The target is a cytochrome c from Reichenbachiellaceae, possibly a single domain of the full protein. Cytochromes c are heme proteins best known for carrying electrons.

Target sequence: MINRYLMALMVAALFACGGGKEQNEEENSGLNSRDEIRLKQYQVQGAKIYATYCANCHQQDGKGLASLYPPLAGADYLLENLPRAACIIKNGQSKEIEVNGVTYNQMMPGNPITNLEVAEVLTYIANAWGNEAGLVGVKDVDKWIDECEEN

Starting binder sequence: MTEKEKLMEKLMQRMKKLSEQYREVVRNPNDDSDEIPDELDYDIDQAIDELLKNFSKDEIYKEIEKYFS

Backbone model:
Amino acid sequence: MINRYLMALMVAALFACGGGKEQNEEENSGLNSRDEIRLKQYQVQGAKIYATYCANCHQQDGKGLASLYPPLAGADYLLENLPRAACIIKNGQSKEIEVNGVTYNQMMPGNPITNLEVAEVLTYIANAWGNEAGLVGVKDVDKWIDECEEN
Amino acid sequence: MTEKEKLMEKLMQRMKKLSEQYREVVRNPNDDSDEIPDELDYDIDQAIDELLKNFSKDEIYKEIEKYFS
Repeated sequence: MINRYLMALMVAALFACGGGKEQNEEENSGLNSRDEIRLKQYQVQGAKIYATYCANCHQQDGKGLASLYPPLAGADYLLENLPRAACIIKNGQSKEIEVNGVTYNQMMPGNPITNLEVAEVLTYIANAWGNEAGLVGVKDVDKWIDECEEN
Repeated sequence: MTEKEKLMEKLMQRMKKLSEQYREVVRNPNDDSDEIPDELDYDIDQAIDELLKNFSKDEIYKEIEKYFS
């Protein structure tokens, strides 16, 4: 009796080897899919903010300008610390920094934008040009901005 | 317009209205800081859920680009 049951289970397991051919979708969990829709909305809104406040210096392709304005595309300084990036976008920066091994000491002014707009533009920047950081939410940015150190 | 196209337009107009309400709450300069109301997040999530129920992500992305760009 046990041997017949075990053989039946093993035969069923062998049939299950072909189950990987089913292209059943990843479950359409609303949670992950909601974040993807919010991400897209933030990217579209953030691109407008980028064009208005950022592109003149950092350029449309995010590559910056020689040793004057740092890149954002593939930028280690940006990608390693999103809370710091939010603070710099809001309040500006006057410190000497190093981005991808290159030193920059040009002052960056703060921007007259809301924390929602900071979240949107940072979501755009952090997911543009091959970057893939995911959604930067406004509630996180609110917290980060409250905790900014002096620049 | 088809019924499906009318539904997409209705949901995109609702998303845009909720987004505008969200911006007005955040734009408030009061130092007593009103946090983003949970009901706005809930309403946006419900609109997103209805979009996902009726349309593919690619369809929704194209409409977001049109309405919010």

The site is mostly helical. The target's main stretch, S33 to K48, mixes greasy I37 and V44 with polar Q41 and charged R34, R38 and K40. Nearby lie its L116, E117, E120, V138 and K139. The binder is a 69-residue, three-helix minibinder. Every structure and binding change here comes from computation, with nothing measured.

The first variant is Y42D, at a position in the binder's second helix with no steady target contact. Computationally, it binds comparably to the starting design. The aspartate finds no partner either, which probably explains the indifference, and the change is not kept.

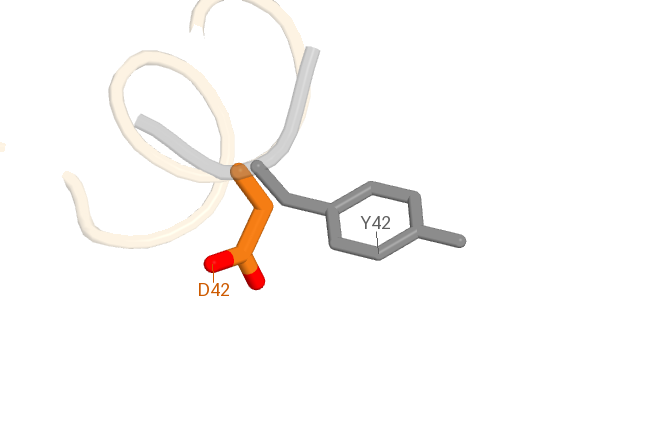
Y42D, with no target residue close enough to draw; close-ups show old side chains in gray, new ones in orange and target residues in blue. These views use one predicted model apiece and draw its polar contacts as dashes; some don't hold up in repeat predictions, and the text doesn't count them.

Next come Q13K in the binder's first helix and D31E and S56T in its loops, all at positions without lasting target contact. Together they are predicted to enhance affinity. The new side chains also stay off the target, although the binder's M15 now rests against the target's Q41. The contacts don't reveal which change helps or how. All three carry forward into the best design so far.

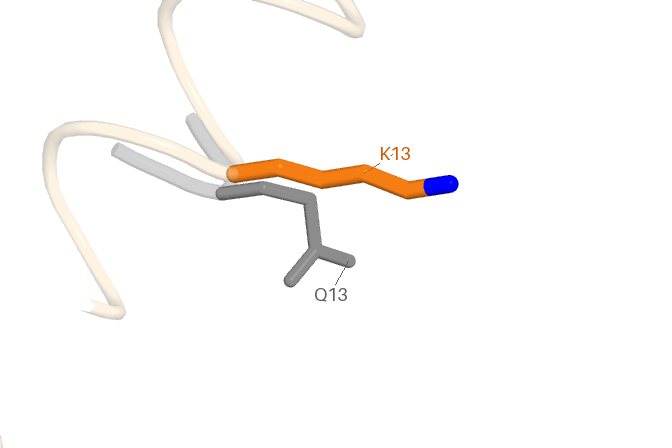
Q13K, with no target residue near enough to draw.

The binder's M15 leans on the target's Q41, its R27 grazes T114 and E117, and its K57 meets S33 and forms a salt bridge with E36. If M15E, R27Y and K57I are introduced, binding is predicted to weaken sharply. The glutamate hydrogen-bonds to Q41, the tyrosine touches T114 and the isoleucine meets only S33. The binder's S19 and F68 also lose Q41. Burying a charge and giving up a salt bridge could both be costly, and the set is dropped.

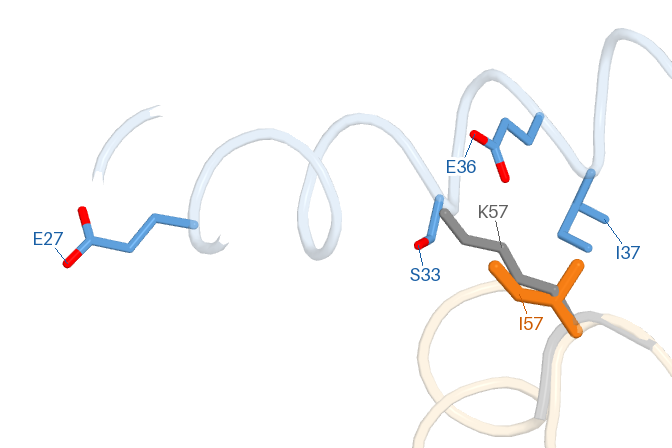
K57I with the target's S33, E36 and I37.

Consider M15F alone, replacing that same methionine against the target's Q41. Relative to the best design so far, predicted affinity is raised. The phenylalanine covers the target's I37 as well as Q41, and the binder's R23 gains a salt bridge to E117. A broad, rigid, nonpolar ring probably fills this spot better than a flexible methionine. M15F joins the best design so far.

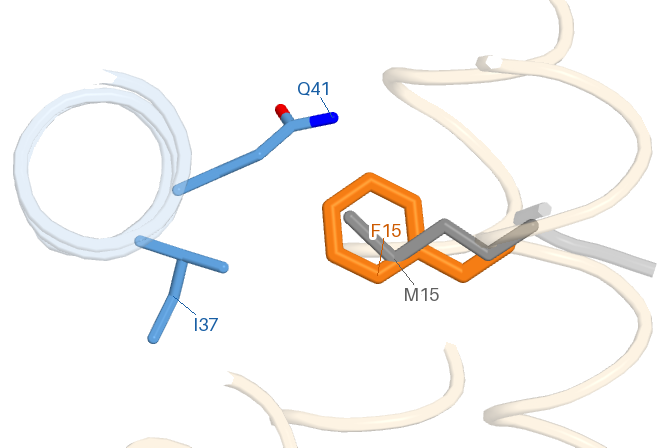
M15F with the target's I37 and Q41.

D58S, I64N and E65I all fall in the binder's third helix. D58 has no steady partner, I64 lies on the target's K40 and V44, and E65 pairs with K40's charge. Computationally, this variant binds less well than the best design so far. Both N64 and I65 still touch K40, but their contact with V44 and the salt bridge, respectively, are gone. Either loss could explain the drop.

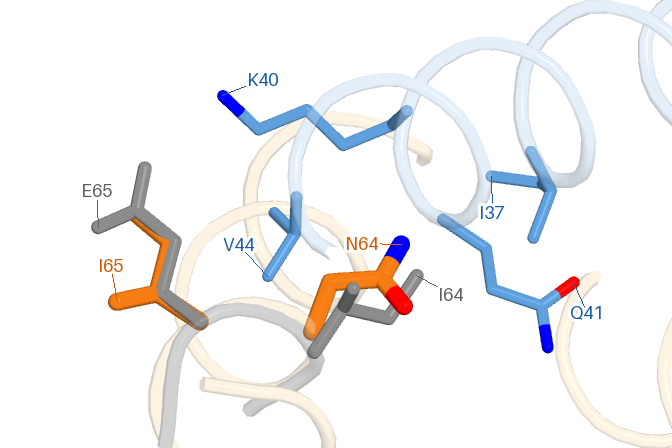
I64N and E65I with the target's I37, K40, Q41 and V44.

I64N returns alongside R23Q and D49E. The binder's R23 lies across the target's L116 and pairs with E117 and E120, its D49 pairs with R34, and its I64 covers K40 and V44. The combination is predicted to reduce affinity greatly. The modelled complex is too uncertain to read contacts from, so losing the arginine's charge and the isoleucine's packing is only a plausible explanation.

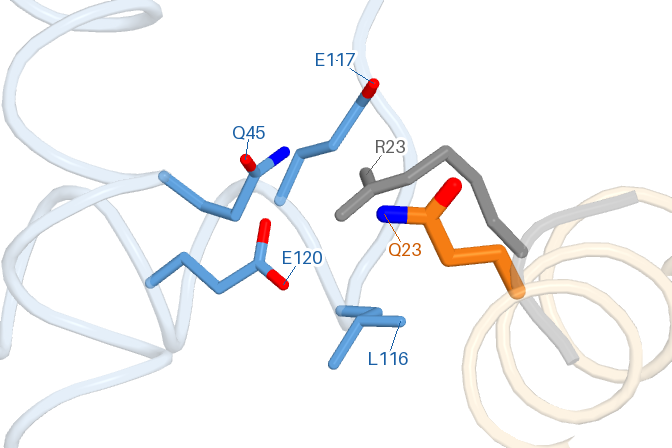
R23Q with the target's Q45, L116, E117 and E120.

The binder's Y22 sits on the target's L116 and V138, while its D38 and D41 form salt bridges with K139 and R38, respectively. With Y22L, D38Q and D41Y, binding is expected to stay about the same. The leucine only brushes L116, the glutamine hydrogen-bonds to K139, and the new tyrosine spreads over the target's R38, V138 and K139. Its packing may offset what is lost. The best design so far stands.

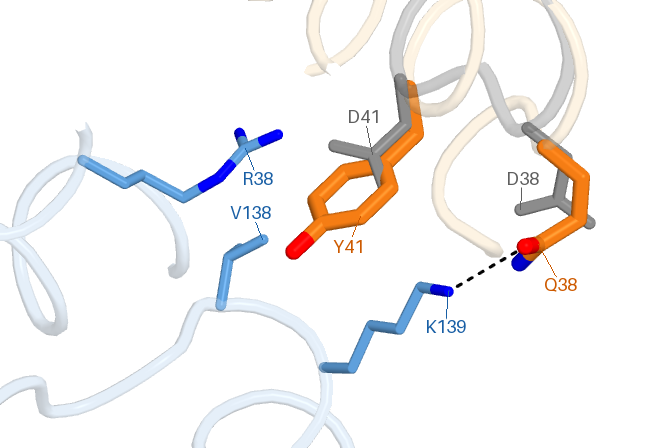
D41Y and D38Q with the target's R38, V138 and K139.

Consider F15E, R23K and E65D. The binder's F15 covers the target's I37 and Q41, R23 reaches L116, E117 and E120, and E65 pairs with K40. Predicted affinity is lowered a great deal. The aspartate preserves the K40 salt bridge, but the glutamate leaves I37 and hydrogen-bonds to Q41, and the lysine touches only T114. Keeping a positive charge at binder position 23 does not preserve arginine's contacts here, and the missing ring probably adds to the cost.

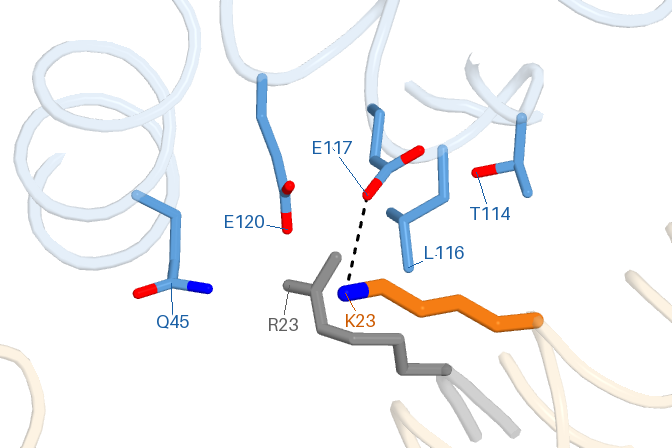
R23K with the target's Q45, T114, L116, E117 and E120.

K4Q alters a residue near the start of the binder's first helix that has no regular contact with the target. In the model, it binds comparably to the best design so far. The glutamine also stays clear of the interface, so there is little reason for a difference, and K4 stays.

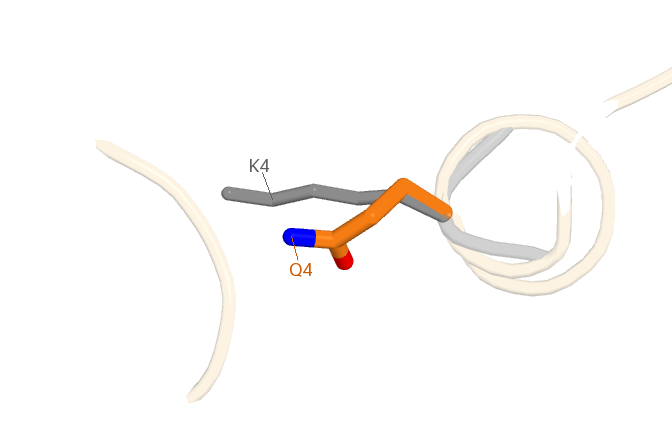
K4Q, with no target residue close enough to show.

The next variant combines F15Y, K57T and I64E. The original binder residues contact the target's I37 and Q41, its E36, and its K40 and V44, respectively. This set is predicted to be strongly affinity-reducing. The tyrosine keeps the ring's contacts, but the threonine trades the E36 salt bridge for a touch on I37. The glutamate leaves V44, lying on I37 and K40 and hydrogen-bonding to Q41's backbone. A charge in this greasy patch is a likely liability, though it is not tested alone.

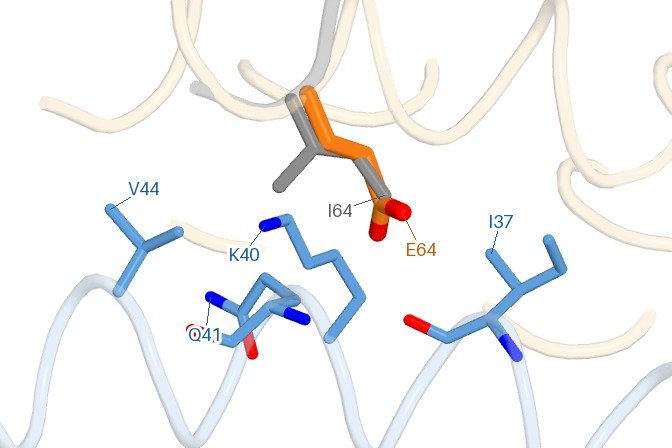
I64E with the target's I37, K40, Q41 and V44.

The binder's R23 spans the target's L116, E117 and E120, its R27 now meets T114 and pairs with E117, and its F68 lies on Q41 and Q45. If R23Y, R27A and F68L are introduced, modelled binding weakens severely. The tyrosine touches Q45 and L116 and hydrogen-bonds to E120, the alanine hardly reaches T114, and the leucine shifts to the target's V44. Neither arginine remains to balance the target's acidic patch, probably a substantial part of the loss.

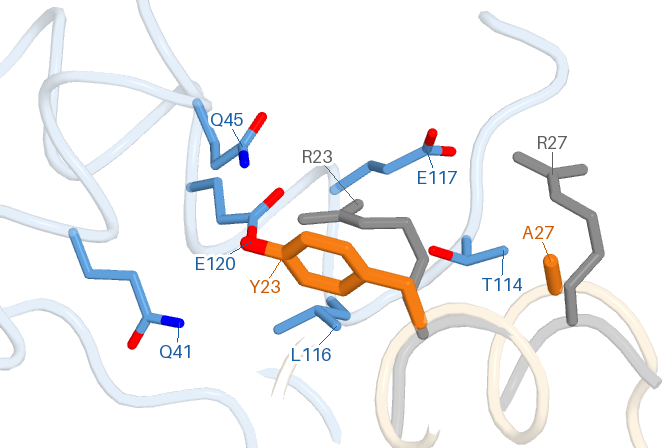
R23Y and R27A with the target's Q41, Q45, T114, L116, E117 and E120.

Consider D38E, which lengthens the binder side chain paired with the target's K139. Predicted affinity is neither raised nor lowered. The glutamate holds no steady contact, which suggests that the original salt bridge contributes little, as is common for exposed charge pairs. The change is not kept.

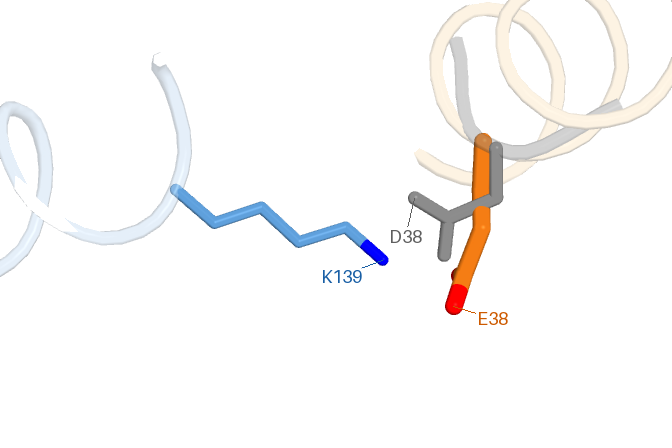
D38E with the target's K139.

Y22I, L52K and Y61W change one residue in each binder helix. Y22 rests on the target's L116 and V138, L52 on S33 and I37, and Y61 on I37 and K40. Computationally, the variant compares unfavorably with the best design so far. The isoleucine skims L116, the lysine reaches the target's L31 while still touching I37, and the tryptophan leaves I37 for E36 and K40. The binder's D41 also loses the target's R38. Poorer nonpolar cover for I37 is one possible cause.

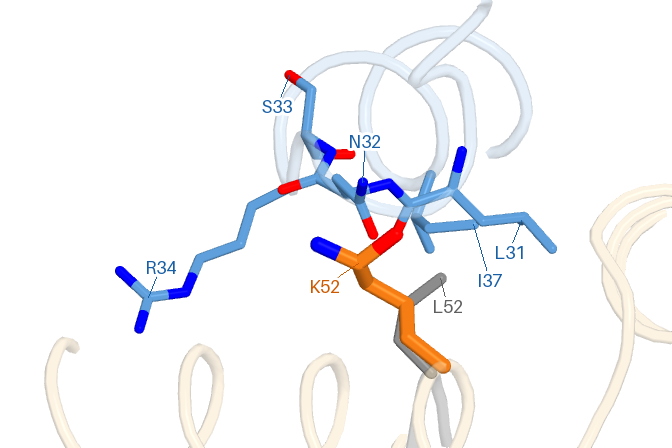
L52K with the target's L31, S33, R34 and I37.

Next are F15Q, R23H and I48W. The binder's F15 covers the target's I37 and Q41, R23 meets L116, E117 and E120, and I48 nestles among R34, I37 and R38. The predicted effect is a large reduction in affinity. The glutamine has no stable contact, and the histidine keeps L116 but offers only a hydrogen bond to E120. The tryptophan moves to I37 and Q41, while the binder's D41 and I44 lose R38. Lost packing, lost charge and excess bulk may all contribute.

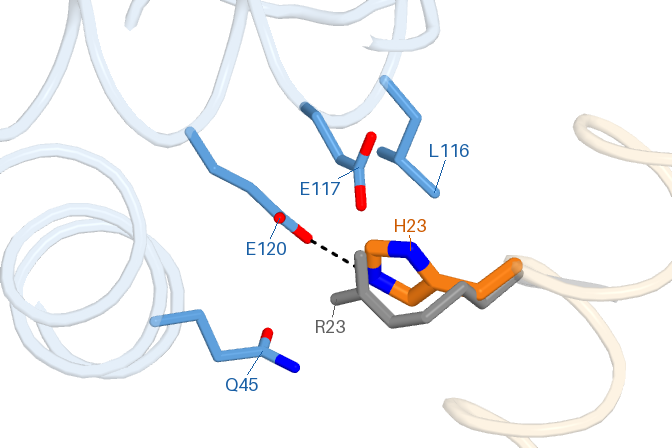
R23H with the target's Q45, L116, E117 and E120.

The binder's V26 touches the target's T114, its D41 binds R38, and its I48 lies among R34, I37 and R38. With V26Q, D41Y and I48L, binding is predicted to remain about level. The glutamine adds L116, the tyrosine again covers R38, V138 and K139, and the leucine keeps all of isoleucine's partners. A few contacts elsewhere slip, so gains and losses may cancel. None of these changes carries forward.

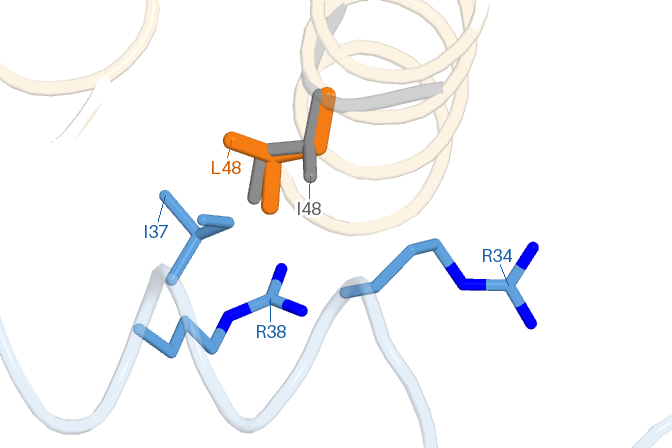
I48L with the target's R34, I37 and R38, the old binder laid onto the new pose.

Consider V26Q again, now with F15Y and I48F. The binder's V26 meets the target's T114, F15 covers I37 and Q41, and I48 meets R34, I37 and R38. Predicted affinity is lowered. The glutamine again adds L116 and the phenylalanine keeps isoleucine's partners, but the tyrosine loses I37, and the binder's S19 loses its hydrogen bond to Q41. Since V26Q was tolerated before, the added hydroxyl at binder position 15 or the bulk at 48 is the likelier cause.

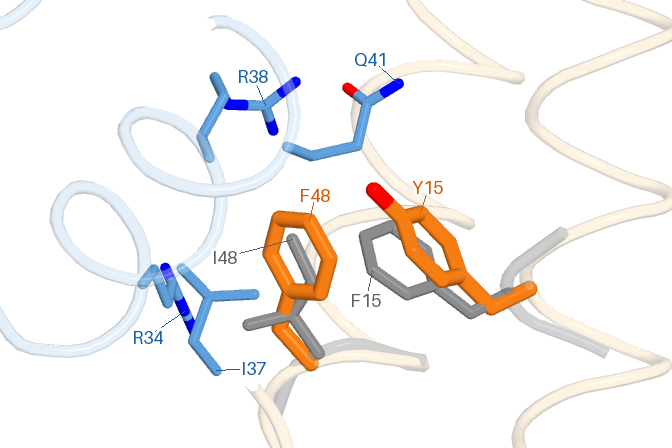
I48F and F15Y with the target's R34, I37, R38 and Q41.

F68Q replaces the ring at the end of the binder's third helix, which lies on the target's Q41 and Q45 and makes a backbone hydrogen bond with K48. In the model, this variant binds less favorably than the best design so far. The backbone bond survives, but the glutamine settles on the target's V44 instead, and the binder's F15 loses I37. The ring's flat face probably packs against those target glutamines in a way a smaller side chain cannot.

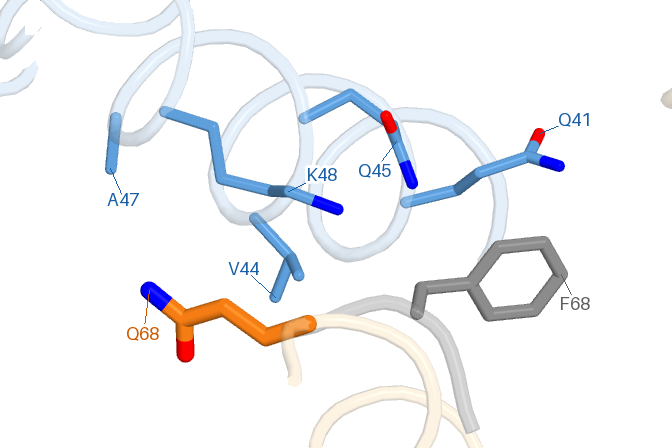
F68Q with the target's Q41, V44, Q45 and K48.

Y61L swaps the binder tyrosine that rests on the target's I37 and K40. The change is predicted to be affinity-neutral. Leucine keeps both partners, although the binder's E65 loses its salt bridge with K40 and its I64 loses V44. Nonpolar cover here appears to matter more than the ring or its hydroxyl. The change is not kept.

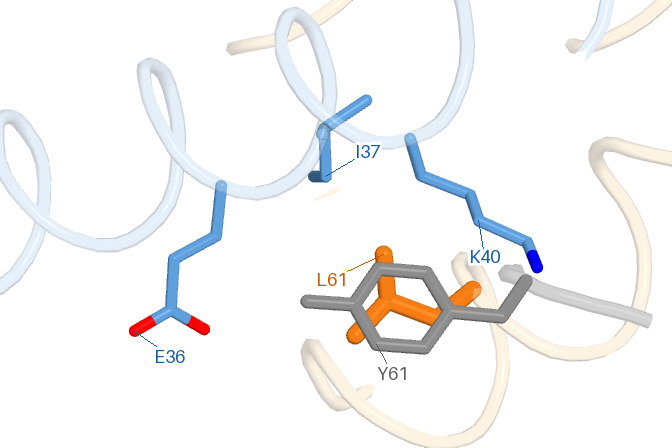
Y61L with the target's E36, I37 and K40.

The best design overall carries Q13K, M15F, D31E and S56T, and it is predicted to bind far better than the starting design.

Final binder sequence: MTEKEKLMEKLMKRFKKLSEQYREVVRNPNEDSDEIPDELDYDIDQAIDELLKNFTKDEIYKEIEKYFS

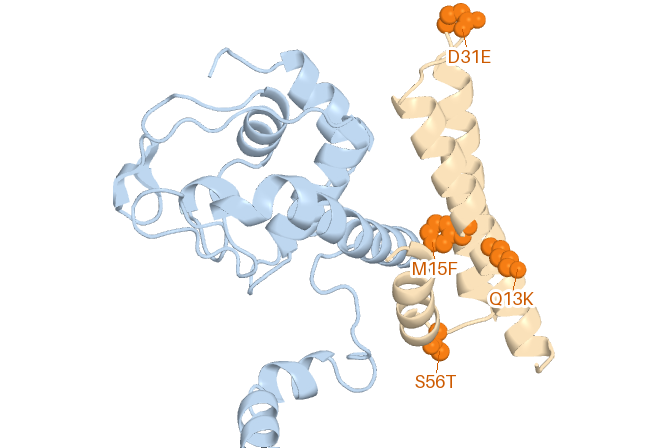
The final complex, with the target in pale blue, the binder in pale orange and side chains that differ from the start as orange spheres.

The predictions favor nonpolar cover over the target's I37, K40, Q41 and V44. The clearest cases are the phenylalanines at binder positions 15 and 68, each tested by a single change. The binder's I48, L52, I60, Y61 and I64 complete the patch, with leucine tolerated at 48 and 61. Variants with polar or charged residues at 15, 52 or 64, or aromatic rings at 48, all fare worse, though always in company with other changes.

Around that core, the predictions favor arginine at binder position 23, facing the target's L116, E117 and E120, with the binder's R27 in support. Every variant replacing R23 fares far worse, as does every one removing the binder's K57 from the target's E36, but none isolates either effect. The binder's D45 and D49 complement the target's R38 and R34, while binder positions 38 and 41 look more forgiving. The modelled advice is to keep the center greasy and snug, keep arginine over the acidic patch, and avoid trading packing for a new hydrogen bond.